The target is an SRPBCC family protein from Salegentibacter, or possibly one domain of it, and the binder is a nanobody.

Target sequence: MESIEHVNYIKAPIAKVYKTLTTKEGLGNVWTKKLKVKPEIGFVNEFDFDEGYITKFKVIELIENNKIVWECIASDEEWVGTKVSFGLSEKDNVTTVTLKHYYWRERTGFYRWCNYNWAMFLYRLKTYIEN

Starting nanobody: QVQLVETGGGLVQPGGSLKLSCAASGSISSFYAVGWYRQAPGKQRELVATMRPSGSINSEDSVKGRFTISRDNAKNTVYLQMNSLKPEDTAVYYCNARDLFFDGTNYWGQGTQVTVSS

Residues are numbered sequentially along each chain, not by an antibody scheme. The target site has a helical part rich in aromatics, including Trp31, Trp79, Phe110, Trp113 and Phe121, and a stretch of strand and loop carrying Phe49, Tyr53 and the acids Asp50, Glu51 and Asp76. All structures and outcomes here are a model's predictions, plausible but not measured. Each candidate is built on the incumbent, the best design so far, and compared with it.

The first candidate is L100P, in CDR3, and it is predicted to bind more tightly than the starting design. The binder's leucine lies against target Tyr53, whereas proline rests on target Trp113. Elsewhere, binder Tyr37 gains a hydrogen bond to target Glu51 and binder Arg52 a salt bridge to target Asp76, though some other contacts go. Proline restricts the backbone and may settle the loop in a useful shape. The change is carried forward.

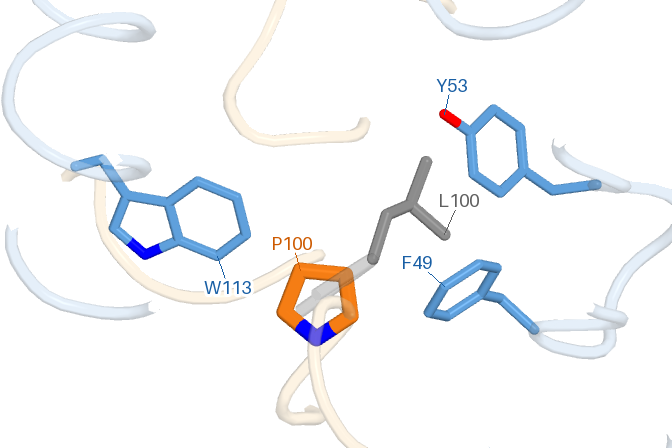
L100P with target Phe49, Tyr53 and Trp113; in the close-ups the old side chain is gray, the new one orange and the target's residues blue. These views use one predicted model apiece and draw its polar contacts as dashes; the text counts only contacts that most of the models share.

If F102Y is introduced into CDR3, binding is expected to weaken. The phenylalanine nestles among target Trp31, Asn117, Met120, Phe121 and Arg124. Tyrosine hydrogen-bonds to the target backbone at Asn117 and Phe121 but stops packing against Met120 and Phe121. The new bonds apparently do not repay the lost nonpolar contact, and the incumbent stays.

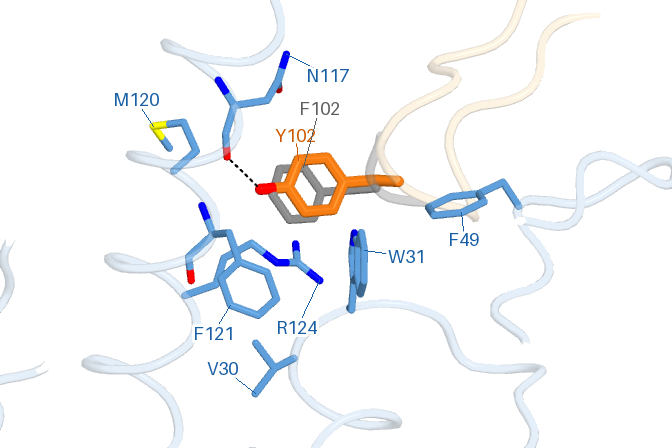
F102Y among target Val30, Trp31, Phe49, Asn117, Met120, Phe121 and Arg124.

With N106R, also in CDR3, predicted affinity rises. The asparagine has no lasting contact with the target, while arginine forms salt bridges with target Asp50 and Glu51. A long, positive side chain is a natural partner for two neighboring acids, which probably explains the gain. Arg106 joins Pro100 in the incumbent.

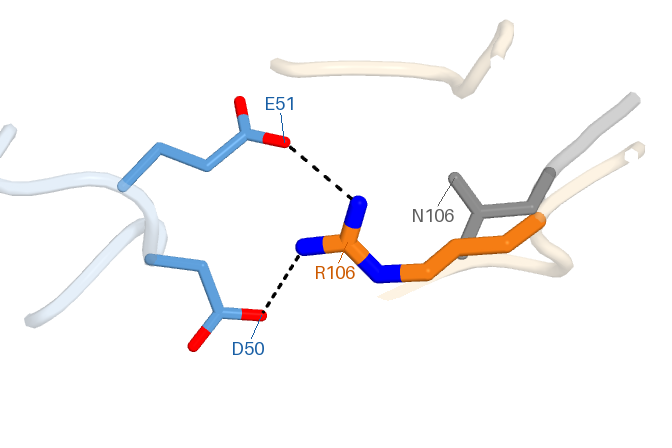
N106R beside target Asp50 and Glu51.

Were the binder to take on D99Y in CDR3, the predicted result would be a large loss of binding. The aspartate only grazes target Asn117, and the tyrosine finds no stable partner. Meanwhile binder Phe31 leaves target Trp113, and binder Phe101 loses its backbone hydrogen bond to target Trp31 and its contact with Trp79. In this setting the ring seems to disturb its neighbors, so the change is dropped.

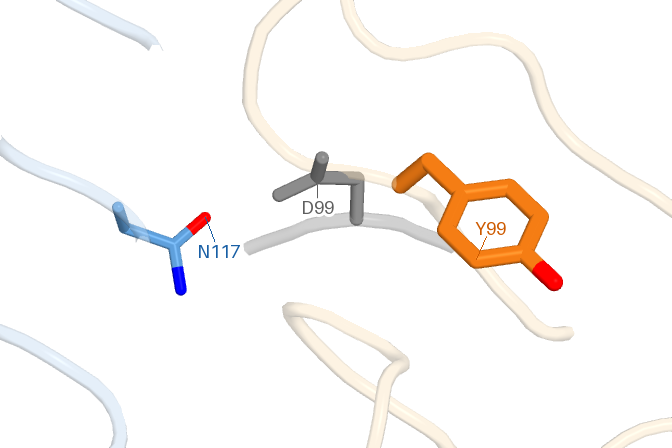
D99Y near target Asn117.

Next comes T50N, in CDR2, which is modelled to bind about as tightly as the incumbent. Threonine touches target Glu51; asparagine keeps that contact and adds packing and hydrogen bonds with target Tyr53. These extra contacts bring no evident benefit, and the incumbent stands.

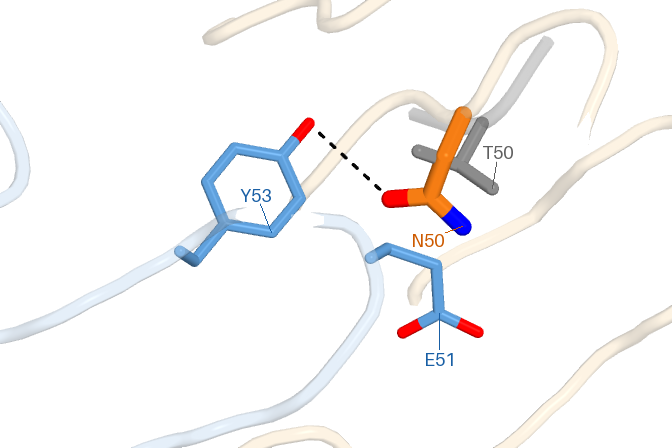
T50N with target Glu51 and Tyr53.

If S54N is made in CDR2, the model expects binding to weaken. Serine hydrogen-bonds to target Asp76 and fits against both Asp76 and Phe110. Asparagine retains the bond and the Phe110 contact but no longer packs against Asp76. The spot may favor a smaller side chain, and serine is kept.

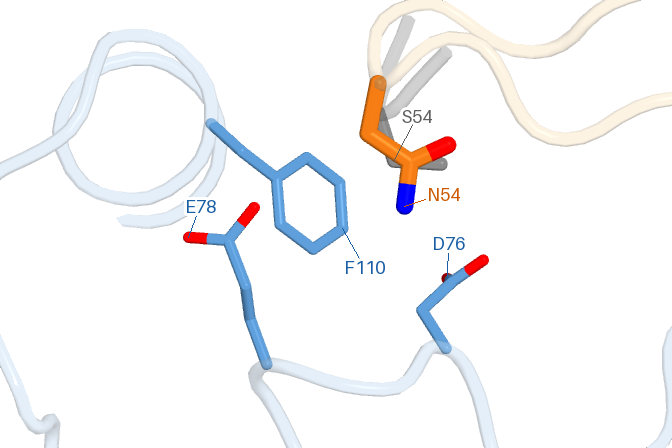
S54N with target Asp76, Glu78 and Phe110.

With P53D/S56H/I57M, all in CDR2, computed affinity falls sharply. The binder's Pro53 rests on target Trp113, whereas aspartate puts a negative charge near target Asp76. Histidine loses the hydrogen bonds that binder Ser56 makes to target Tyr53 and Asp76, and methionine gives up the isoleucine's faint contact with Tyr53. Repulsion and lost bonds are both plausible causes, but they cannot be separated. None of these changes is kept.

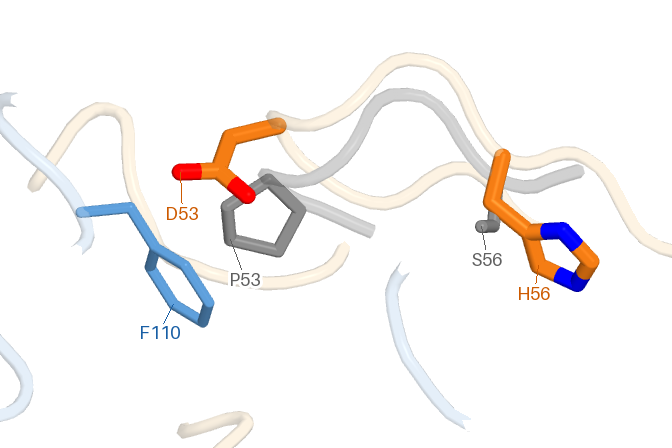
S56H and P53D near target Phe110, with the old binder laid onto the new pose.

Were CDR3 to take on R98Y/F101Y/D103I, binding would be expected to decline. Tyrosine at binder position 98 trades a salt bridge with target Glu51 for a hydrogen bond. Binder Phe101 sits among target Trp31, Trp79, Trp113, Asn117 and Trp118; its replacement keeps Trp79 and Trp113 but turns toward Asp76 and Phe110. Isoleucine at 103 touches target Arg124 instead of Lys33 and removes a negative charge near target Asp50. The whole binder shifts, so no single change can be blamed, and the incumbent stays.

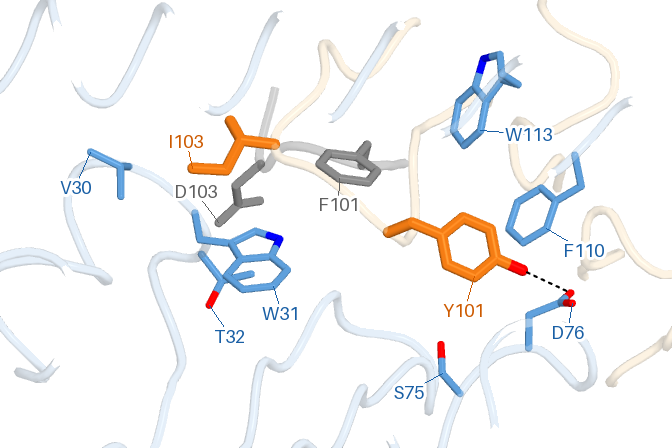
F101Y and D103I with target Val30, Trp31, Thr32, Ser75, Asp76, Phe110 and Trp113.

Now F102Y is evaluated again, this time with binder Arg106 present, and it is predicted to bind far more loosely than the incumbent. Of the phenylalanine's partners on the target, tyrosine keeps only Trp31, and binder Asp103 slips off target Lys33. Both tyrosine candidates lose contact with target Met120 and Phe121, suggesting that this pocket accommodates a hydroxyl poorly. Phenylalanine remains.

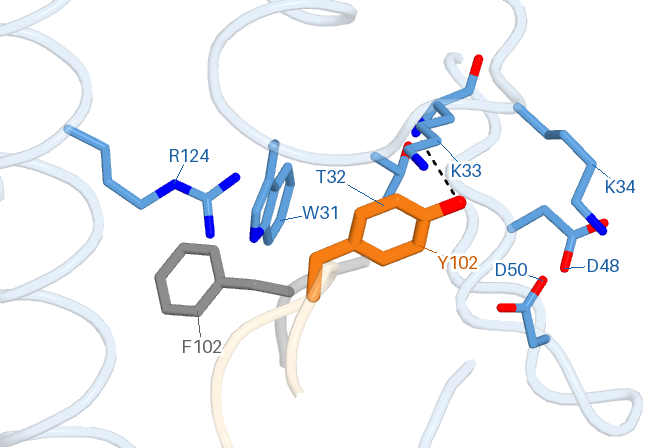
F102Y with target Trp31, Thr32, Lys33, Lys34, Asp48, Asp50 and Arg124.

If S54I is introduced into CDR2, predicted binding weakens. Isoleucine still touches target Asp76 and Phe110 but cannot supply serine's hydrogen bond, and binder Pro53 comes away from target Trp113. Asparagine keeps that bond and also does worse, so bulk is the likelier common problem. Serine stays.

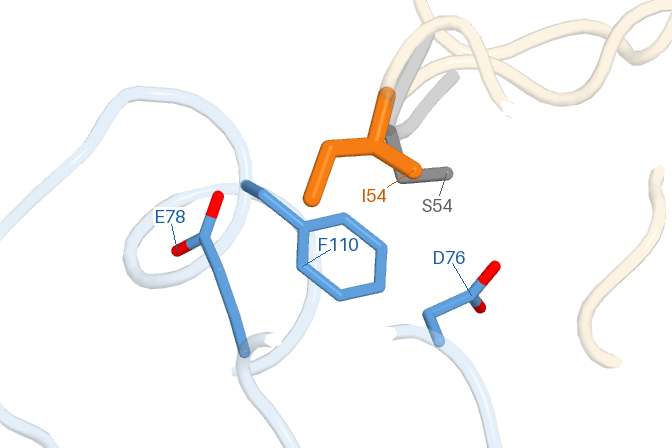
S54I with target Asp76, Glu78 and Phe110.

With S56T, in CDR2, modelled affinity stays about where it was. Threonine preserves serine's backbone hydrogen bond to target Tyr53 and its bond to target Asp76, adding some packing against Tyr53. The extra methyl group seems to be tolerated without being useful, and it is not adopted.

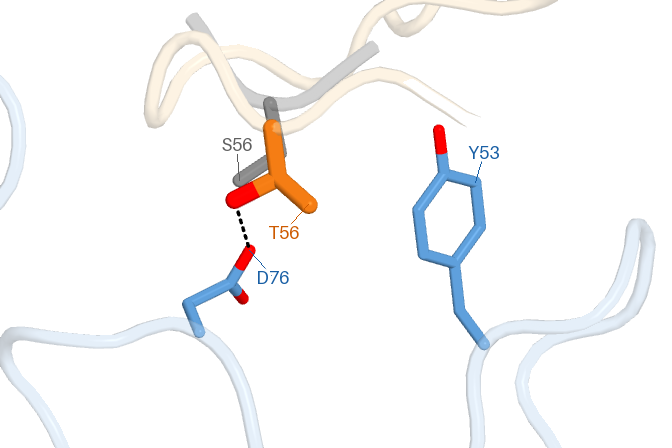
S56T with target Tyr53 and Asp76.

Were the binder to take on S56N instead, the prediction would be little change in binding. Asparagine makes the same bonds to target Tyr53 and Asp76 and likewise leans on Tyr53. This position appears to accept several small hydrogen-bonding side chains. The incumbent is unchanged.

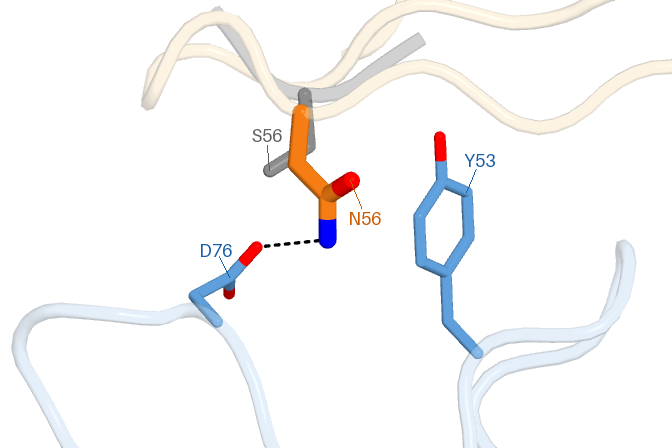
S56N with target Tyr53 and Asp76.

The candidate F31M/T50N/D99Y alters all three CDRs, and it is predicted to bind more tightly than the incumbent. In CDR1, methionine keeps the phenylalanine's packing and backbone hydrogen bond with target Trp113 and also reaches target Tyr116. Binder Asn50 adds contact with target Tyr53. Binder Tyr99 now lies against target Trp113 and Asn117 and hydrogen-bonds to the latter, although binder Phe102 loses touch with Asn117.

Recall that, in the predictions, T50N alone is neutral and D99Y alone very harmful. Perhaps the flexible methionine lets the tyrosine settle beside target Trp113, but F31M is never tested alone, so the credit belongs to the combination. All three changes enter the incumbent.

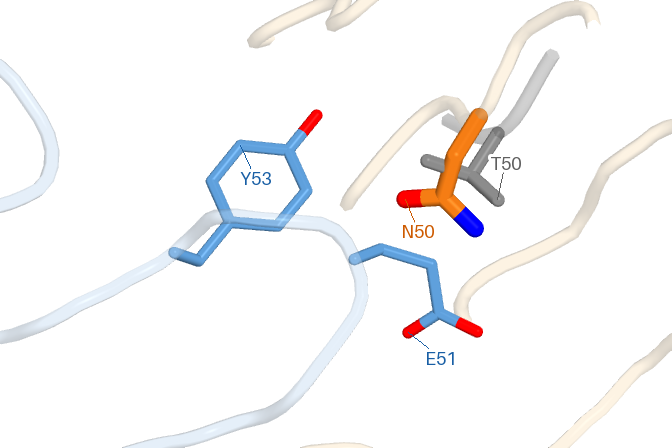
T50N, one of this candidate's changes, with target Glu51 and Tyr53.

If S54G/N58M/F101P is introduced across CDR2 and CDR3, binding is expected to weaken greatly. Glycine loses serine's hold on target Asp76 and Phe110. Methionine touches target Gly52 but lacks the asparagine's hydrogen bonds to target Glu51 and Tyr53. Proline at 101 meets target Phe49, Trp79 and Phe110 while giving up Trp31, Trp113, Asn117 and Trp118. With several anchors gone together, the binder moves on the site, and the candidate is set aside.

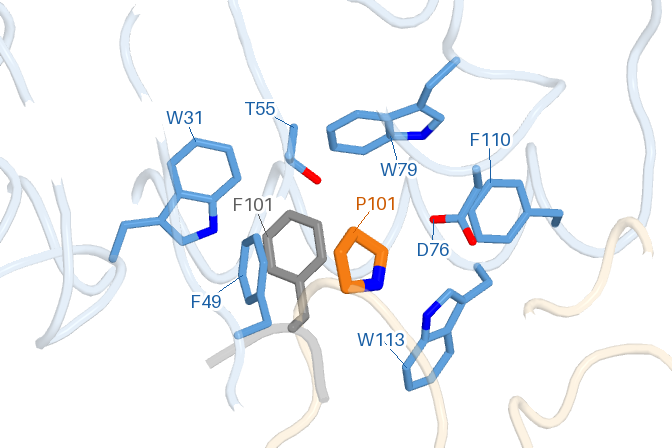
F101P with target Trp31, Phe49, Thr55, Asp76, Trp79, Phe110 and Trp113.

With F101I/F102N/R106L, in CDR3, predicted affinity drops steeply. The changes remove both rings that pack around target Trp31 and the charge that pairs with target Asp50 and Glu51. The model cannot place this binder reliably, so there are no new contacts to interpret or to divide the blame. The incumbent holds.

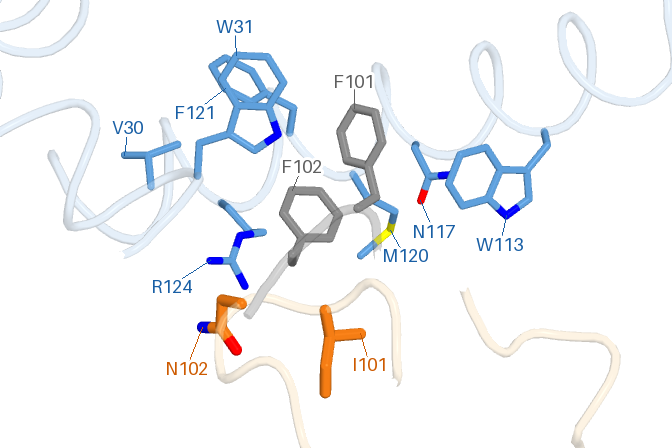
F101I and F102N with target Val30, Trp31, Trp113, Asn117, Met120, Phe121 and Arg124, the variant laid onto the earlier design's pose.

Were the binder to take on S56H/R98S/P100T, the computed result would be a large loss of binding. In CDR2, histidine touches target Asp76 but drops serine's hydrogen bonds. In CDR3, serine loses the arginine's salt bridge to target Glu51 and its bond to the backbone of target Phe49, while threonine only brushes the target Trp113 on which proline rests. Binder Tyr37 and Asn58 also lose their bonds to Glu51, suggesting that a shared polar network comes apart. The changes are discarded.

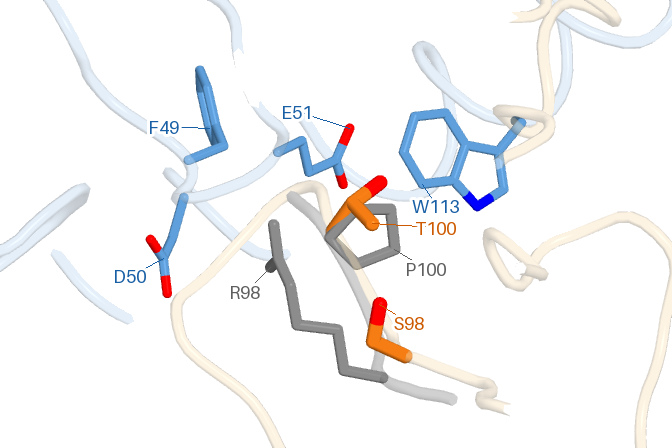
P100T and R98S with target Phe49, Asp50, Glu51 and Trp113.

The candidate P53I, in CDR2, is predicted to bind far more loosely than the incumbent. Isoleucine keeps proline's contact with target Trp113 and adds target Phe110, yet binder Met31 loses its hold on both Trp113 and Tyr116. A local gain seems to displace a neighbor, perhaps through added bulk or a changed loop shape. Proline stays.

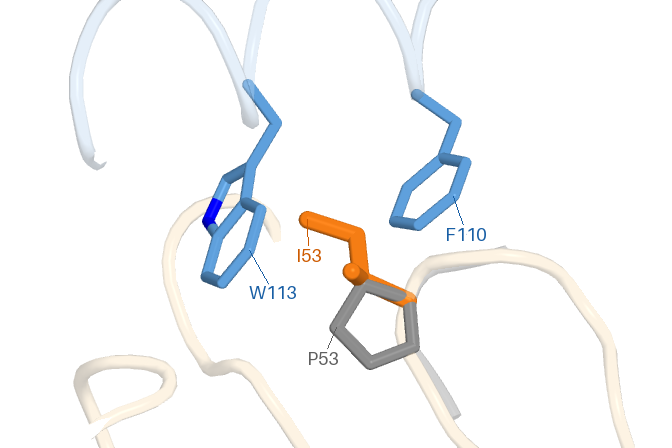
P53I with target Phe110 and Trp113.

The best design overall therefore carries F31M/T50N/D99Y/L100P/N106R. It is predicted to bind far better than the start, with moderate confidence in the modelled interface.

Final nanobody: QVQLVETGGGLVQPGGSLKLSCAASGSISSMYAVGWYRQAPGKQRELVANMRPSGSINSEDSVKGRFTISRDNAKNTVYLQMNSLKPEDTAVYYCNARYPFFDGTRYWGQGTQVTVSS

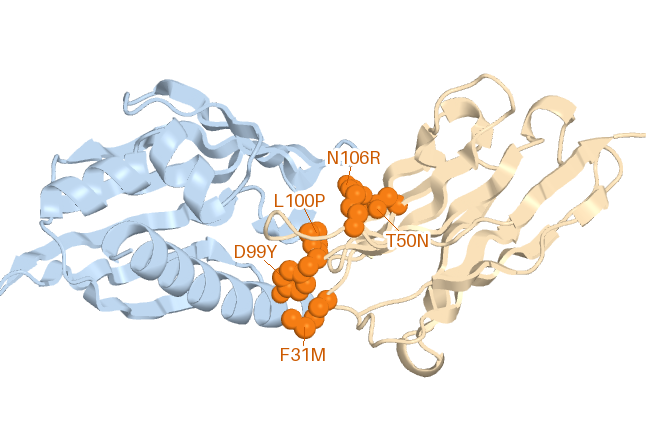
The whole final complex, with the target pale blue, the binder pale orange and the side chains that differ from the start as orange spheres.

Against the target's helices, the predictions favor nonpolar rings: binder Phe101 among the tryptophans, and binder Phe102 against Trp31, Met120, Phe121 and Arg124. Around target Trp113 they favor prolines at binder positions 53 and 100, with Met31 and Tyr99 introduced together with Asn50.

On the acidic side, they favor binder Arg106 facing target Asp50 and Glu51, and the best design also keeps Arg98 paired with Glu51 and Arg52 with Asp76. Small hydrogen-bonding side chains suit the area around target Asp76 and Tyr53: serine at binder position 54, and serine, threonine or asparagine at 56.

The predictions argue against tyrosine at binder position 102, larger side chains at 54, isoleucine at 53 and Tyr99 on its own. Less certainly, because the evidence comes from combined changes, they also discourage an acid near target Asp76, histidine at binder position 56 and stripping CDR3 of its phenylalanines or arginines.